# Mutating a minibinder against a phage tail fiber adhesin

The target, a tail fiber adhesin protein from an unclassified Ounavirinae phage, presented strands and loops in which aromatic and aliphatic side chains lay among polar and charged ones. A binder had to cover the oily surfaces without leaving their polar neighbors buried and unpaired.

Target sequence: MAIGSGWVGSSAVSETGQRWMSAARTTVRLSASGWMSELIGKSKADAIMTVGKYTNGALTALGYIAGGQTATGSLTGTIGGYRVDNLSTATLGGQYPAATMVLSTMPNKNWVLNIDGTNFTFTPTFSSGKLYQYDCTNPTGLINLLNPRVGKQIPILVVS

Starting binder sequence: MPYSPGEARIILDALIQAIFFTPDPELREEAKAFLKEFVEDPEYYGLTPELLEVARELERLAQ

The two are predicted to dock like this:
Amino acid sequence: MAIGSGWVGSSAVSETGQRWMSAARTTVRLSASGWMSELIGKSKADAIMTVGKYTNGALTALGYIAGGQTATGSLTGTIGGYRVDNLSTATLGGQYPAATMVLSTMPNKNWVLNIDGTNFTFTPTFSSGKLYQYDCTNPTGLINLLNPRVGKQIPILVVS
Amino acid sequence: MPYSPGEARIILDALIQAIFFTPDPELREEAKAFLKEFVEDPEYYGLTPELLEVARELERLAQ
């Protein structure tokens, strides 16, 4: 006698697809803490970024990318004591604005970073053991900030 | 259950990182393989027509 679920014709996703979707869903569900932080008077940068620019066809990135064939910009310092592997934006054909931060591991919190005078919020969205990624809630704002700053050093402070 | 467009967007952002910005070749090849599956079943994965267009461009660039 077959188990009743054995007759369900639901779409089967690959094991890889299940891992990626589950990693995103789990990360997002764990990130629900509310935050209030005031870091008034903080003057010392936690990190300094030299803003880079990368292009590959329609893909354009701004900021800092540590690795791969696309190493771009540079960054010294840390965010919250963690090594930064990516703090960058991306567009495709001038559209699809995205902005991300990748750390060496993933503390379960949102981050507010002051990047050259403007605050940006990063929320954890994907964790897979090889990629610990936060997405910025205002990617267009970060693109607009970084675009005129290519080749320049900018301070980054952790607000919360 | 099918996935939402919000979830598809999160996955697209992770795929950009894994395909183009990671030094790890195993992660990159895994991401490329999933991107192929992702675009082949857009209704299941929550890809709106706009997001599907982005995903297909990423697949073309990833070749």

The 63-residue binder had three helices, the first of which lay along the target. All structures and binding effects were computed with a model, not measured. Each trial mutated the best design so far, called the template, and was compared with it.

## Trial 1: R9K/A18T/E37D/Y45Q

Binder Arg9 hydrogen-bonded to target Tyr96 and the Pro97 backbone. Binder Ala18 touched target Trp20, Glu37 bonded to target Ser14, and Tyr45 rested on target Val13 and Met21. The mutations were predicted to leave the binder far less able to bind and were dropped.

Lys9 still reached Tyr96 and Pro97, but Thr18 left Trp20, and Asp37 and Gln45 had no stable partners. Binder Glu7 also lost its salt bridge to target Arg25. These uncompensated losses may explain the decline, though no mutation was isolated.

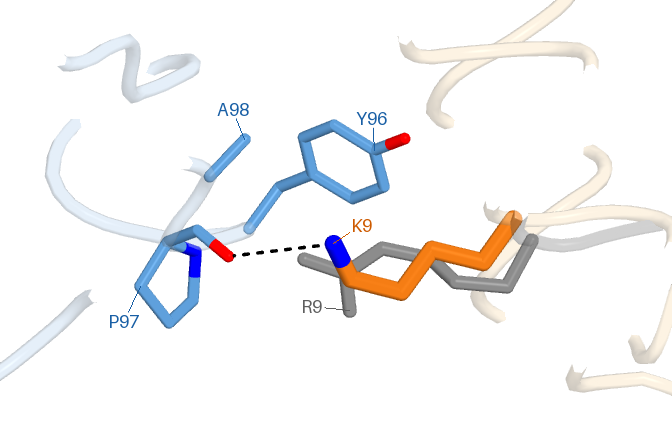
R9K beside target Tyr96, Pro97 and Ala98, with the old side chain gray, the new one orange and target residues blue. These views use one predicted model apiece and draw its polar contacts as dashes; the text goes by what most predictions agree on, which may be fewer bonds.

## Trial 2: I11R

Binder Ile11, in helix 1, lay against target Trp20, Met21, Ala24 and Phe126. Relative to the template, I11R made a better predicted binder, and the variant became the new template.

Arg11 made no lasting contact, and the binder shifted, releasing target Met21 and Arg25. Binder Ile10 gained target Phe126, Phe21 gained target Leu59, and Glu30 formed a salt bridge with target Lys130. The charged side chain probably disfavored the oily Trp20 patch, letting the binder settle better on the neighboring strands.

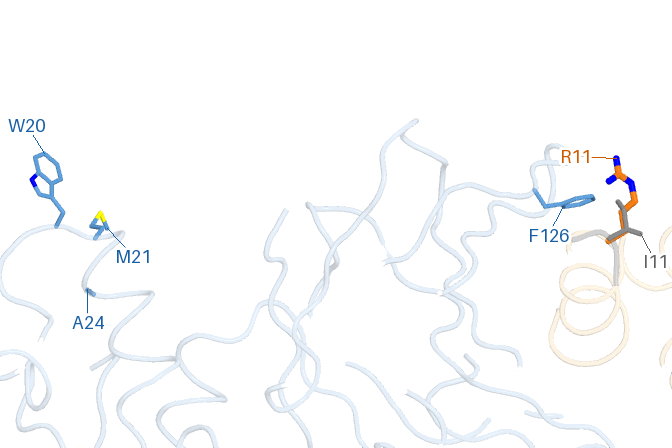
I11R with target Trp20, Met21, Ala24 and Phe126.

## Trial 3: T22S

Binder Thr22, in the loop after helix 1, only grazed target Gly67. Under T22S, predicted affinity held about steady, and the template was kept.

Ser22 brushed target Gly68 instead, suggesting that the lost methyl group had contributed little. A backbone hydrogen bond between binder Asp13 and target Gln133 disappeared without evident cost.

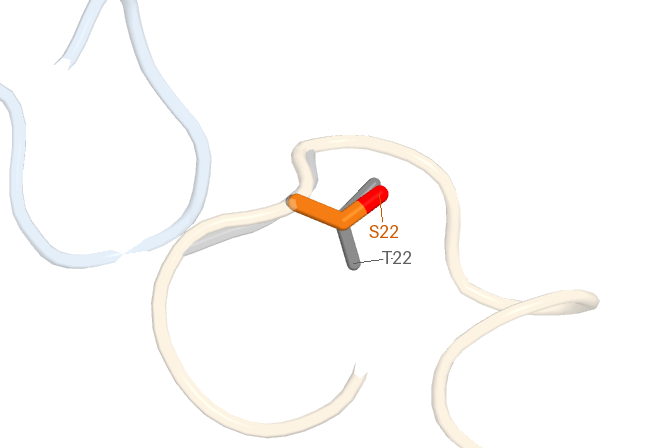
T22S, with no target residue near enough to be drawn.

## Trial 4: V54L

Binder Val54, in helix 3, touched target Tyr96. With V54L, the binder was expected to bind less avidly, so valine stayed.

Leu54 reached both target Leu92 and Tyr96, while the Asp13 bond to target Gln133 was lost, as in the neutral T22S variant. The contacts gave no clear explanation, although a longer side chain may have crowded this spot.

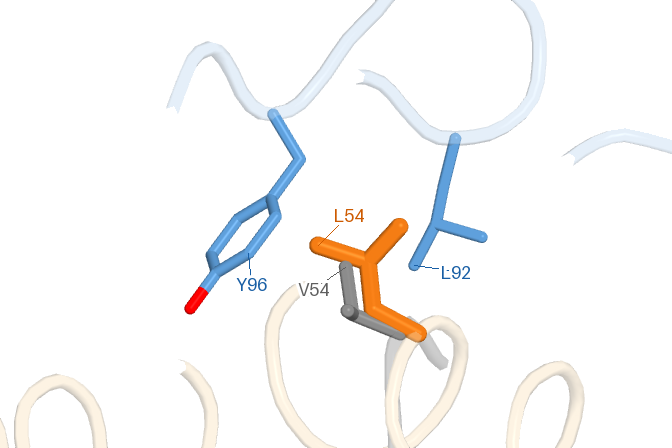
V54L with target Leu92 and Tyr96.

## Trial 5: L15A

Binder Leu15, in helix 1, had touched target Trp20 at the start but had no stable partner in the template. The computed verdict on L15A was an impaired binder, and the mutation was discarded.

Ala15 also stayed clear of the target, and the Asp13 bond to target Gln133 again vanished. The contacts did not account for the decline; leucine may have supported the binder's own helical packing.

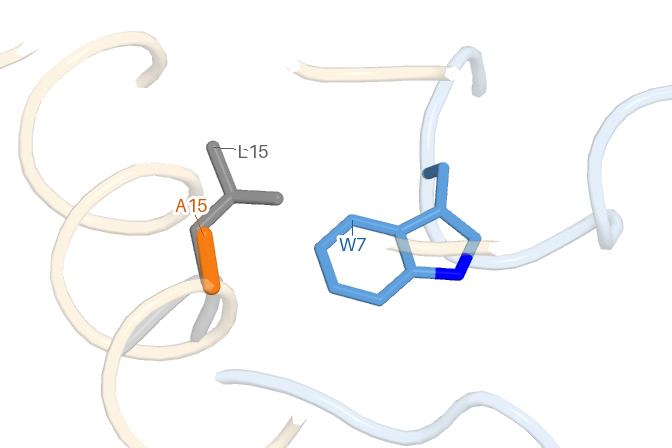
L15A near target Trp7, with the old binder overlaid on the new pose.

## Trial 6: I16P/F20D/P23Y/L27F

Binder Ile16 touched target Tyr96, and Phe20 covered target Leu59 and made a backbone hydrogen bond with target Thr70. Binder Pro23 met target Gly67, and Leu27 met target Lys130. The variant's modelled affinity was far lower, and the template stood.

The binder could not be placed reliably. Proline may have disrupted helix 1, and aspartate would suit the oily Leu59 poorly, but the effects could not be separated.

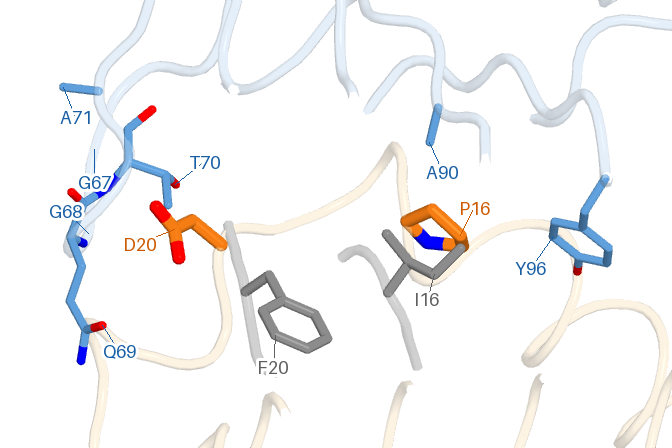
F20D and I16P overlaid on the earlier pose, with target Gly67 to Ala71, Ala90 and Tyr96.

## Trial 7: I10V/D13Y/P23L/L61Y

Binder Ile10 lay on target Thr125 and Phe126, while Asp13 bonded to target Tyr96 and Gln133 despite the like charge of nearby target Asp135. Binder Pro23 touched target Gly67, and Leu61 skimmed target Asn56 to Leu59 and Leu92. The mutations were predicted to leave the binder much less able to bind and were not kept.

Val10 and Leu23 preserved the old contacts, and Tyr61 bonded to the target Ala58 backbone. Tyr13 moved to target Pro97 and Ala98, and binder Arg9 and Leu12 both lost target Tyr96. Disruption around Tyr96 plausibly outweighed any relief of charge repulsion, though D13Y was never tested alone.

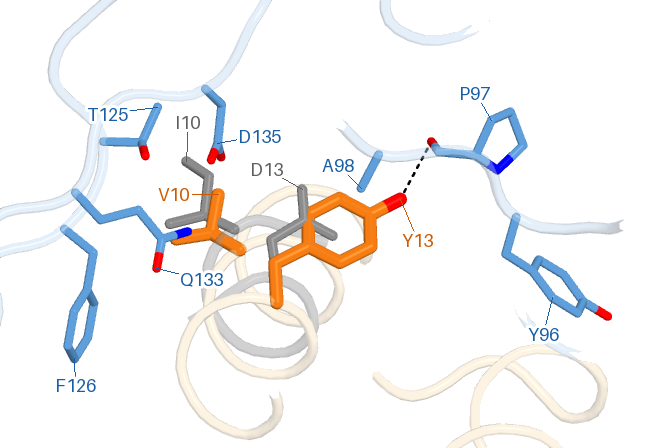
D13Y and I10V with target Tyr96, Pro97, Ala98, Thr125, Phe126, Gln133 and Asp135.

## Trial 8: E40A

Binder Glu40, in helix 2, had no persistent contact with the target. Relative to the template, E40A gave a roughly equivalent predicted binder and was not adopted.

Ala40 likewise touched nothing on the target, so this charge was probably too remote to matter.

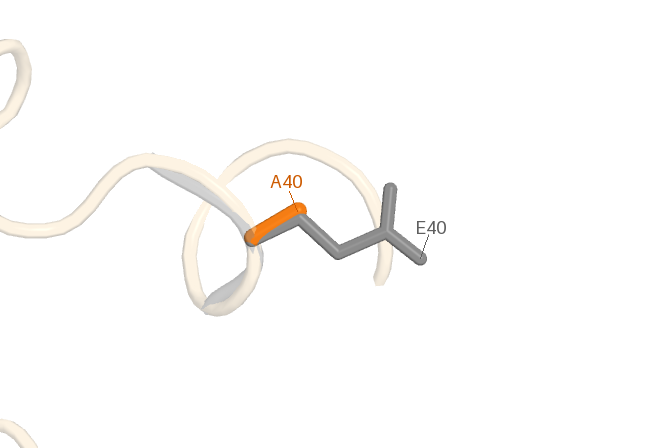
E40A, with the old binder overlaid on the new pose and no target residue in range.

## Trial 9: A14V/F20M/P23T/V54Q

Binder Ala14 sat against target Phe126, Phe20 against target Leu59 and Thr70, Pro23 against target Gly67, and Val54 against target Tyr96. Under these mutations, predicted affinity fell sharply, and the template was retained.

Each replacement kept its predecessor's partners, and Gln54 added a bond to the target Leu92 backbone. However, binder Arg9 lost its bond to target Tyr96, Ile10 left target Phe126, and Leu58 left target Leu92. Extra bulk at positions 14 and 54 may have displaced these neighbors.

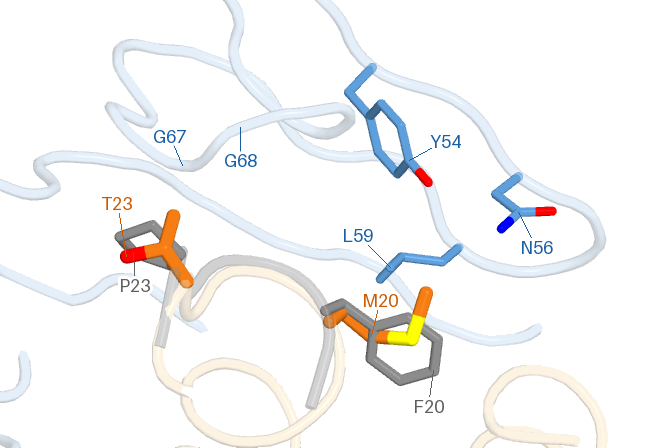
F20M and P23T with target Tyr54, Asn56, Leu59, Gly67 and Gly68.

## Trial 10: L27R

Binder Leu27, in helix 2, rested against target Lys130. With L27R, the binder was expected to bind far less avidly, and leucine was kept.

Arg27 only skirted target Ser128, Gly129 and Lys130. Binder Glu26 and Glu30 both lost their salt bridges to Lys130, and the Asp13 bond to target Gln133 lapsed. Arginine probably repelled the lysine or competed for the glutamates, whereas leucine could cushion the lysine's aliphatic stem.

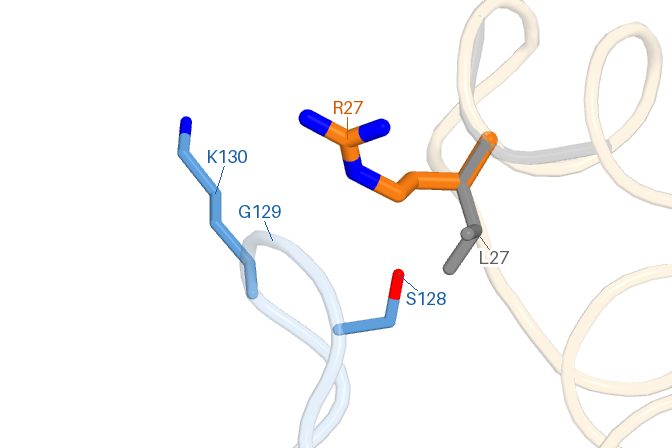
L27R with target Ser128, Gly129 and Lys130, the old binder overlaid on the new pose.

## Trial 11: G6R

Binder Gly6, early in helix 1, had no regular partner on the target. The computed verdict on G6R was an essentially equivalent binder, and the template remained.

Arg6 found no partner either, and only the Asp13 bond to target Gln133 was lost. The position apparently had room for a large, charged side chain.

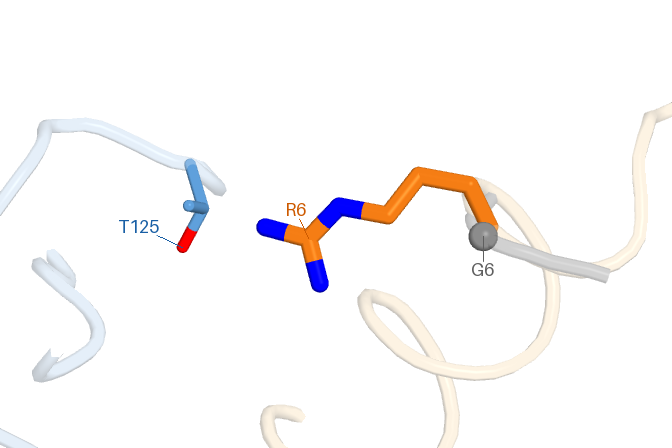
G6R near target Thr125.

## Trial 12: L61I

Binder Leu61, near the end of helix 3, lightly brushed target Asn56 to Leu59 and Leu92. The L61I variant's modelled affinity was about the same as the template's, and it was not carried forward.

Ile61 settled against target Asn56. This edge of the interface seemed to accept either aliphatic shape.

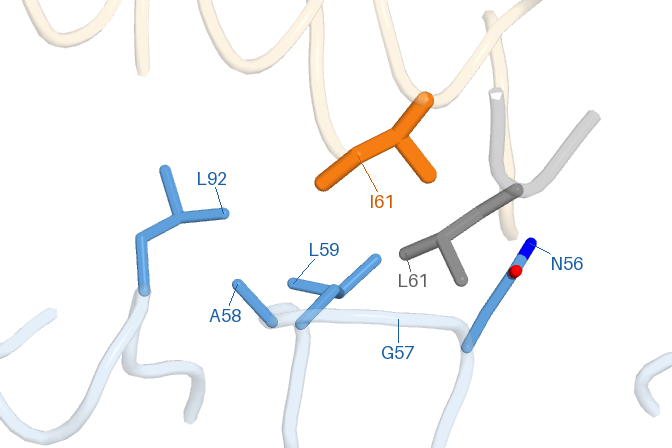
L61I with target Asn56, Gly57, Ala58, Leu59 and Leu92.

## Trial 13: P23Y/E26D/V54M/E57N

Binder Pro23 touched target Gly67, Glu26 paired with target Lys130, Val54 met target Tyr96, and Glu57 grazed target Ala58 and Leu92. The mutations were predicted to leave the binder less able to bind and were set aside.

Tyr23 kept Gly67, and Met54 and Asn57 both reached Leu92. The shorter Asp26 lost the salt bridge, and the bonds from binder Arg9 to target Tyr96 and Asp13 to target Gln133 disappeared. The missing salt bridge or the longer residue at position 54 could have contributed.

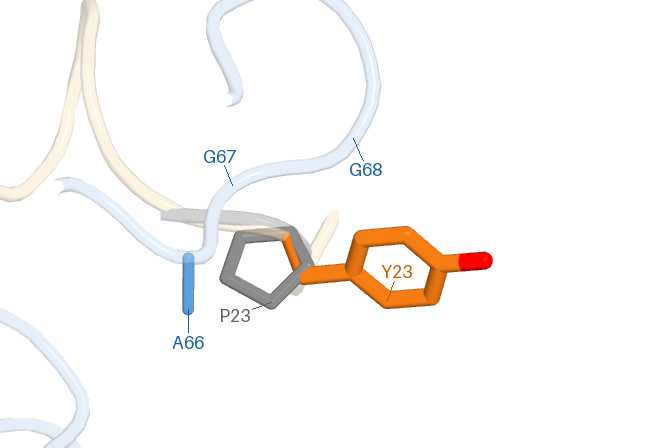
P23Y with target Ala66, Gly67 and Gly68, the old binder overlaid on the new pose.

## Trial 14: I16Y

Binder Ile16, in helix 1, leaned on target Tyr96. Relative to the template, I16Y made a far poorer predicted binder and was rejected.

No dependable bound arrangement emerged. The space near target Ala90, Leu92 and Tyr96 was probably too tight for a tyrosine ring.

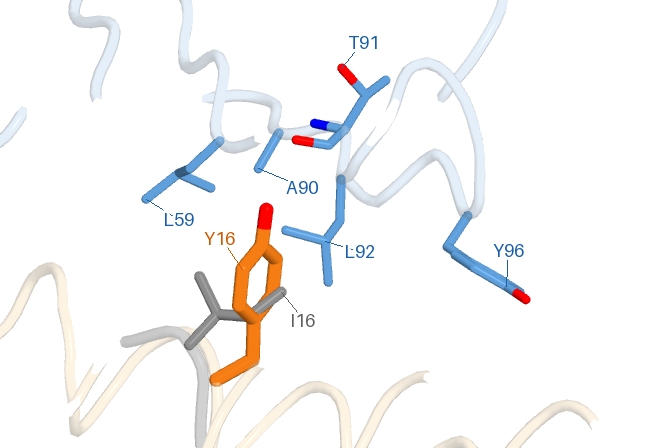
I16Y with target Leu59, Ala90, Thr91, Leu92 and Tyr96.

## Trial 15: A14S/A18G/F21R/D24L

Binder Ala14 touched target Phe126, while Ala18 and Asp24 were marginally in reach of target Leu131 and Lys130, respectively. Binder Phe21, just past helix 1, nestled among target Tyr54, Leu59, Ala61 and Ile65. Under these mutations, predicted affinity dropped steeply, and the template was unchanged.

The binder's placement became uncertain. Arginine would put a charge into a hydrophobic pocket and glycine could loosen the helix, but neither was shown to be the cause.

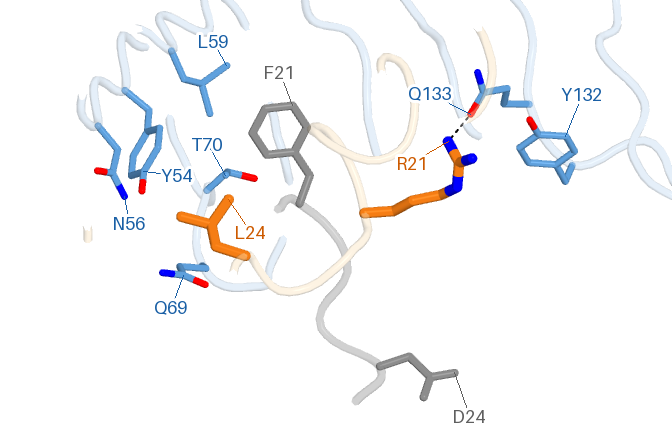
F21R and D24L with target Tyr54, Asn56, Leu59, Gln69, Thr70, Tyr132 and Gln133.

## Trial 16: F21P

This trial changed only binder Phe21, whose ring lay among target Tyr54, Leu59, Ala61 and Ile65. With F21P, the binder was expected to bind much less avidly, and phenylalanine stayed.

No trustworthy complex was obtained. Proline could not supply the ring's broad hydrophobic surface and may also have distorted the loop, suggesting that Phe21 served as an anchor.

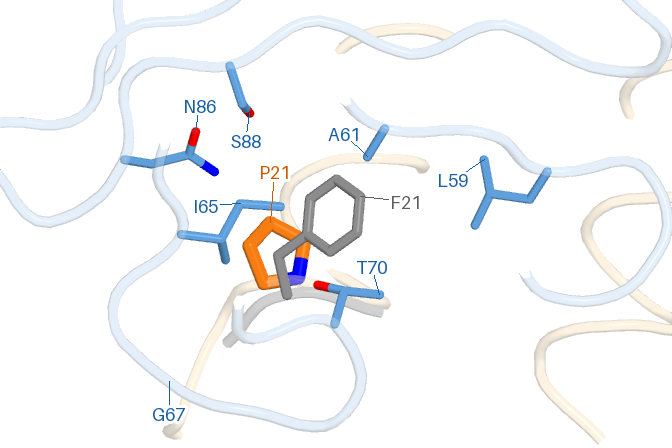
F21P with target Leu59, Ala61, Ile65, Gly67, Thr70, Asn86 and Ser88.

## Trial 17: Q17Y

Binder Gln17, in helix 1, hydrogen-bonded to target Asn86 and Thr100 and touched target Val102, Leu131 and Gln133. The computed verdict on Q17Y was a comparable binder, so the template was kept.

Tyr17 lost those hydrogen bonds but lay against Asn86, Val102 and Leu131. Binder Phe21 exchanged its contact with target Leu59 for a backbone bond with target Thr70. In this mixed polar and oily site, ring packing may have offset the lost bonds.

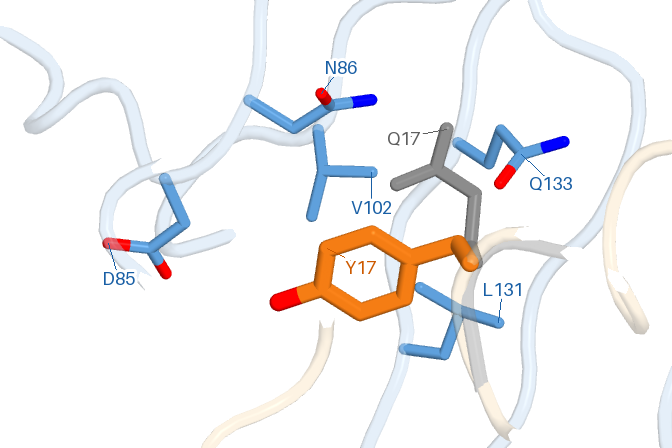
Q17Y with target Asp85, Asn86, Val102, Leu131 and Gln133, the old binder overlaid on the new pose.

## Trial 18: Y3L/R9S/Q17N/T22S

Binder Tyr3 no longer held the target, and Thr22 only grazed target Gly67. Binder Arg9 engaged target Tyr96 and Pro97, and Gln17 bonded to target Asn86 and Thr100. The variant's modelled affinity was higher, and it became the template.

Leu3 and Ser22 made no stable contacts. Ser9 bonded to Tyr96, and Asn17 kept Asn86 and Thr100 while adding a bond to target Gln133. Backbone bonding with Gln133 passed from binder Asp13 to Ile10 and Ala14, Asp13 gained target Thr100, and Ile16 left Tyr96. The shorter polar side chains may have seated helix 1 more closely. Only T22S had been tested alone, with little effect, so no single mutation could be credited.

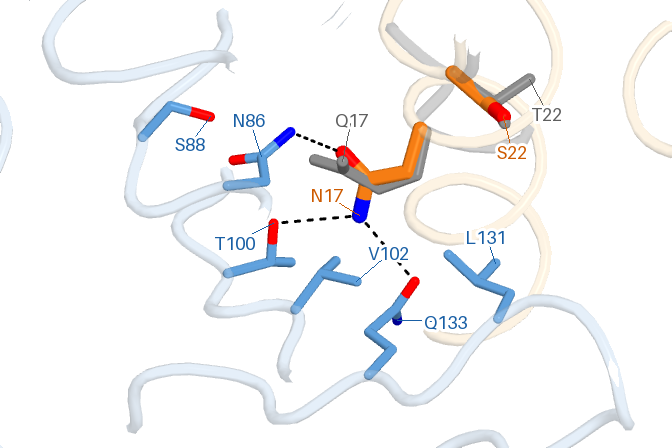
Q17N and T22S with target Asn86, Ser88, Thr100, Val102, Leu131 and Gln133.

## Trial 19: L12K/A14R/F21I/L51A

Binder Leu12 and Leu51 both touched target Tyr96, Ala14 met target Phe126 and Gln133, and Phe21 lay among target Tyr54, Ala61 and Ile65. The mutations were predicted to leave the binder far less able to bind and were discarded.

The variant had no well-defined position on the target. It probably suffered from some combination of thinner hydrophobic cover on Tyr96, crowding at position 14 and loss of the Phe21 ring.

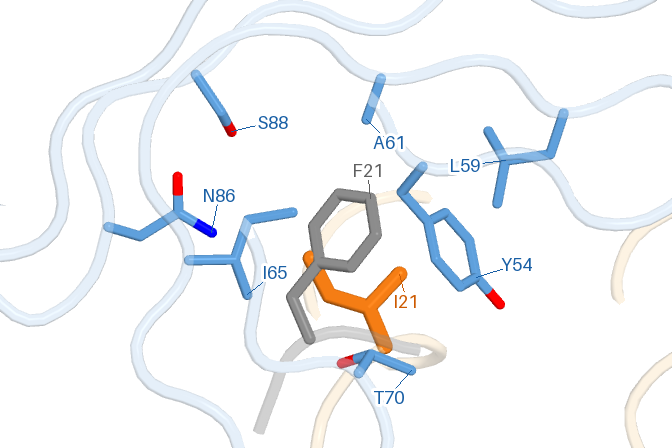
F21I overlaid on the earlier pose, with target Tyr54, Leu59, Ala61, Ile65, Thr70, Asn86 and Ser88.

## The final design

The best design came from trial 18 and carried Y3L/R9S/I11R/Q17N/T22S. It was predicted to bind better than the starting binder, and its interface was modelled with confidence.

Final binder sequence: MPLSPGEASIRLDALINAIFFSPDPELREEAKAFLKEFVEDPEYYGLTPELLEVARELERLAQ

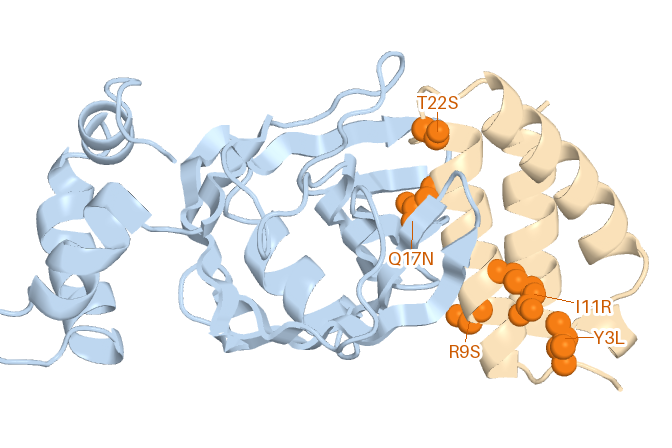
The final complex, with the target pale blue, the binder pale orange and side chains that differ from the start as orange spheres.

## What the target wants from a binder

The predictions favored a helix laid across the target's strands, with hydrophobic anchors flanking a polar center. Binder Phe21 supplied an aromatic ring for target Tyr54, Ala61 and Ile65, and Phe20 covered target Leu59. Compact nonpolar residues suited binder positions 10 and 14 by target Phe126, and position 16 by target Ala90. Binder Leu12, Leu51 and Val54 enclosed target Tyr96.

Short polar side chains at binder positions 9, 13 and 17 provided hydrogen bonds to target Tyr96, Asn86, Thr100 and Gln133, although tyrosine was tolerated at 17. Target Lys130 was best met by nonpolar Leu27 with a glutamate nearby. Arginine was favored over isoleucine at position 11, apparently by steering the binder off the target's Trp20 patch, while positions 6, 22, 40 and 61 each tolerated a substitution.

Single mutations argued against tyrosine at binder position 16, proline at 21, arginine at 27, leucine at 54 and alanine at 15, even though Leu15 lay off the interface. Preferences at positions 9, 10, 12, 13, 14, 20 and 51 were less certain, because those residues were only changed in combination.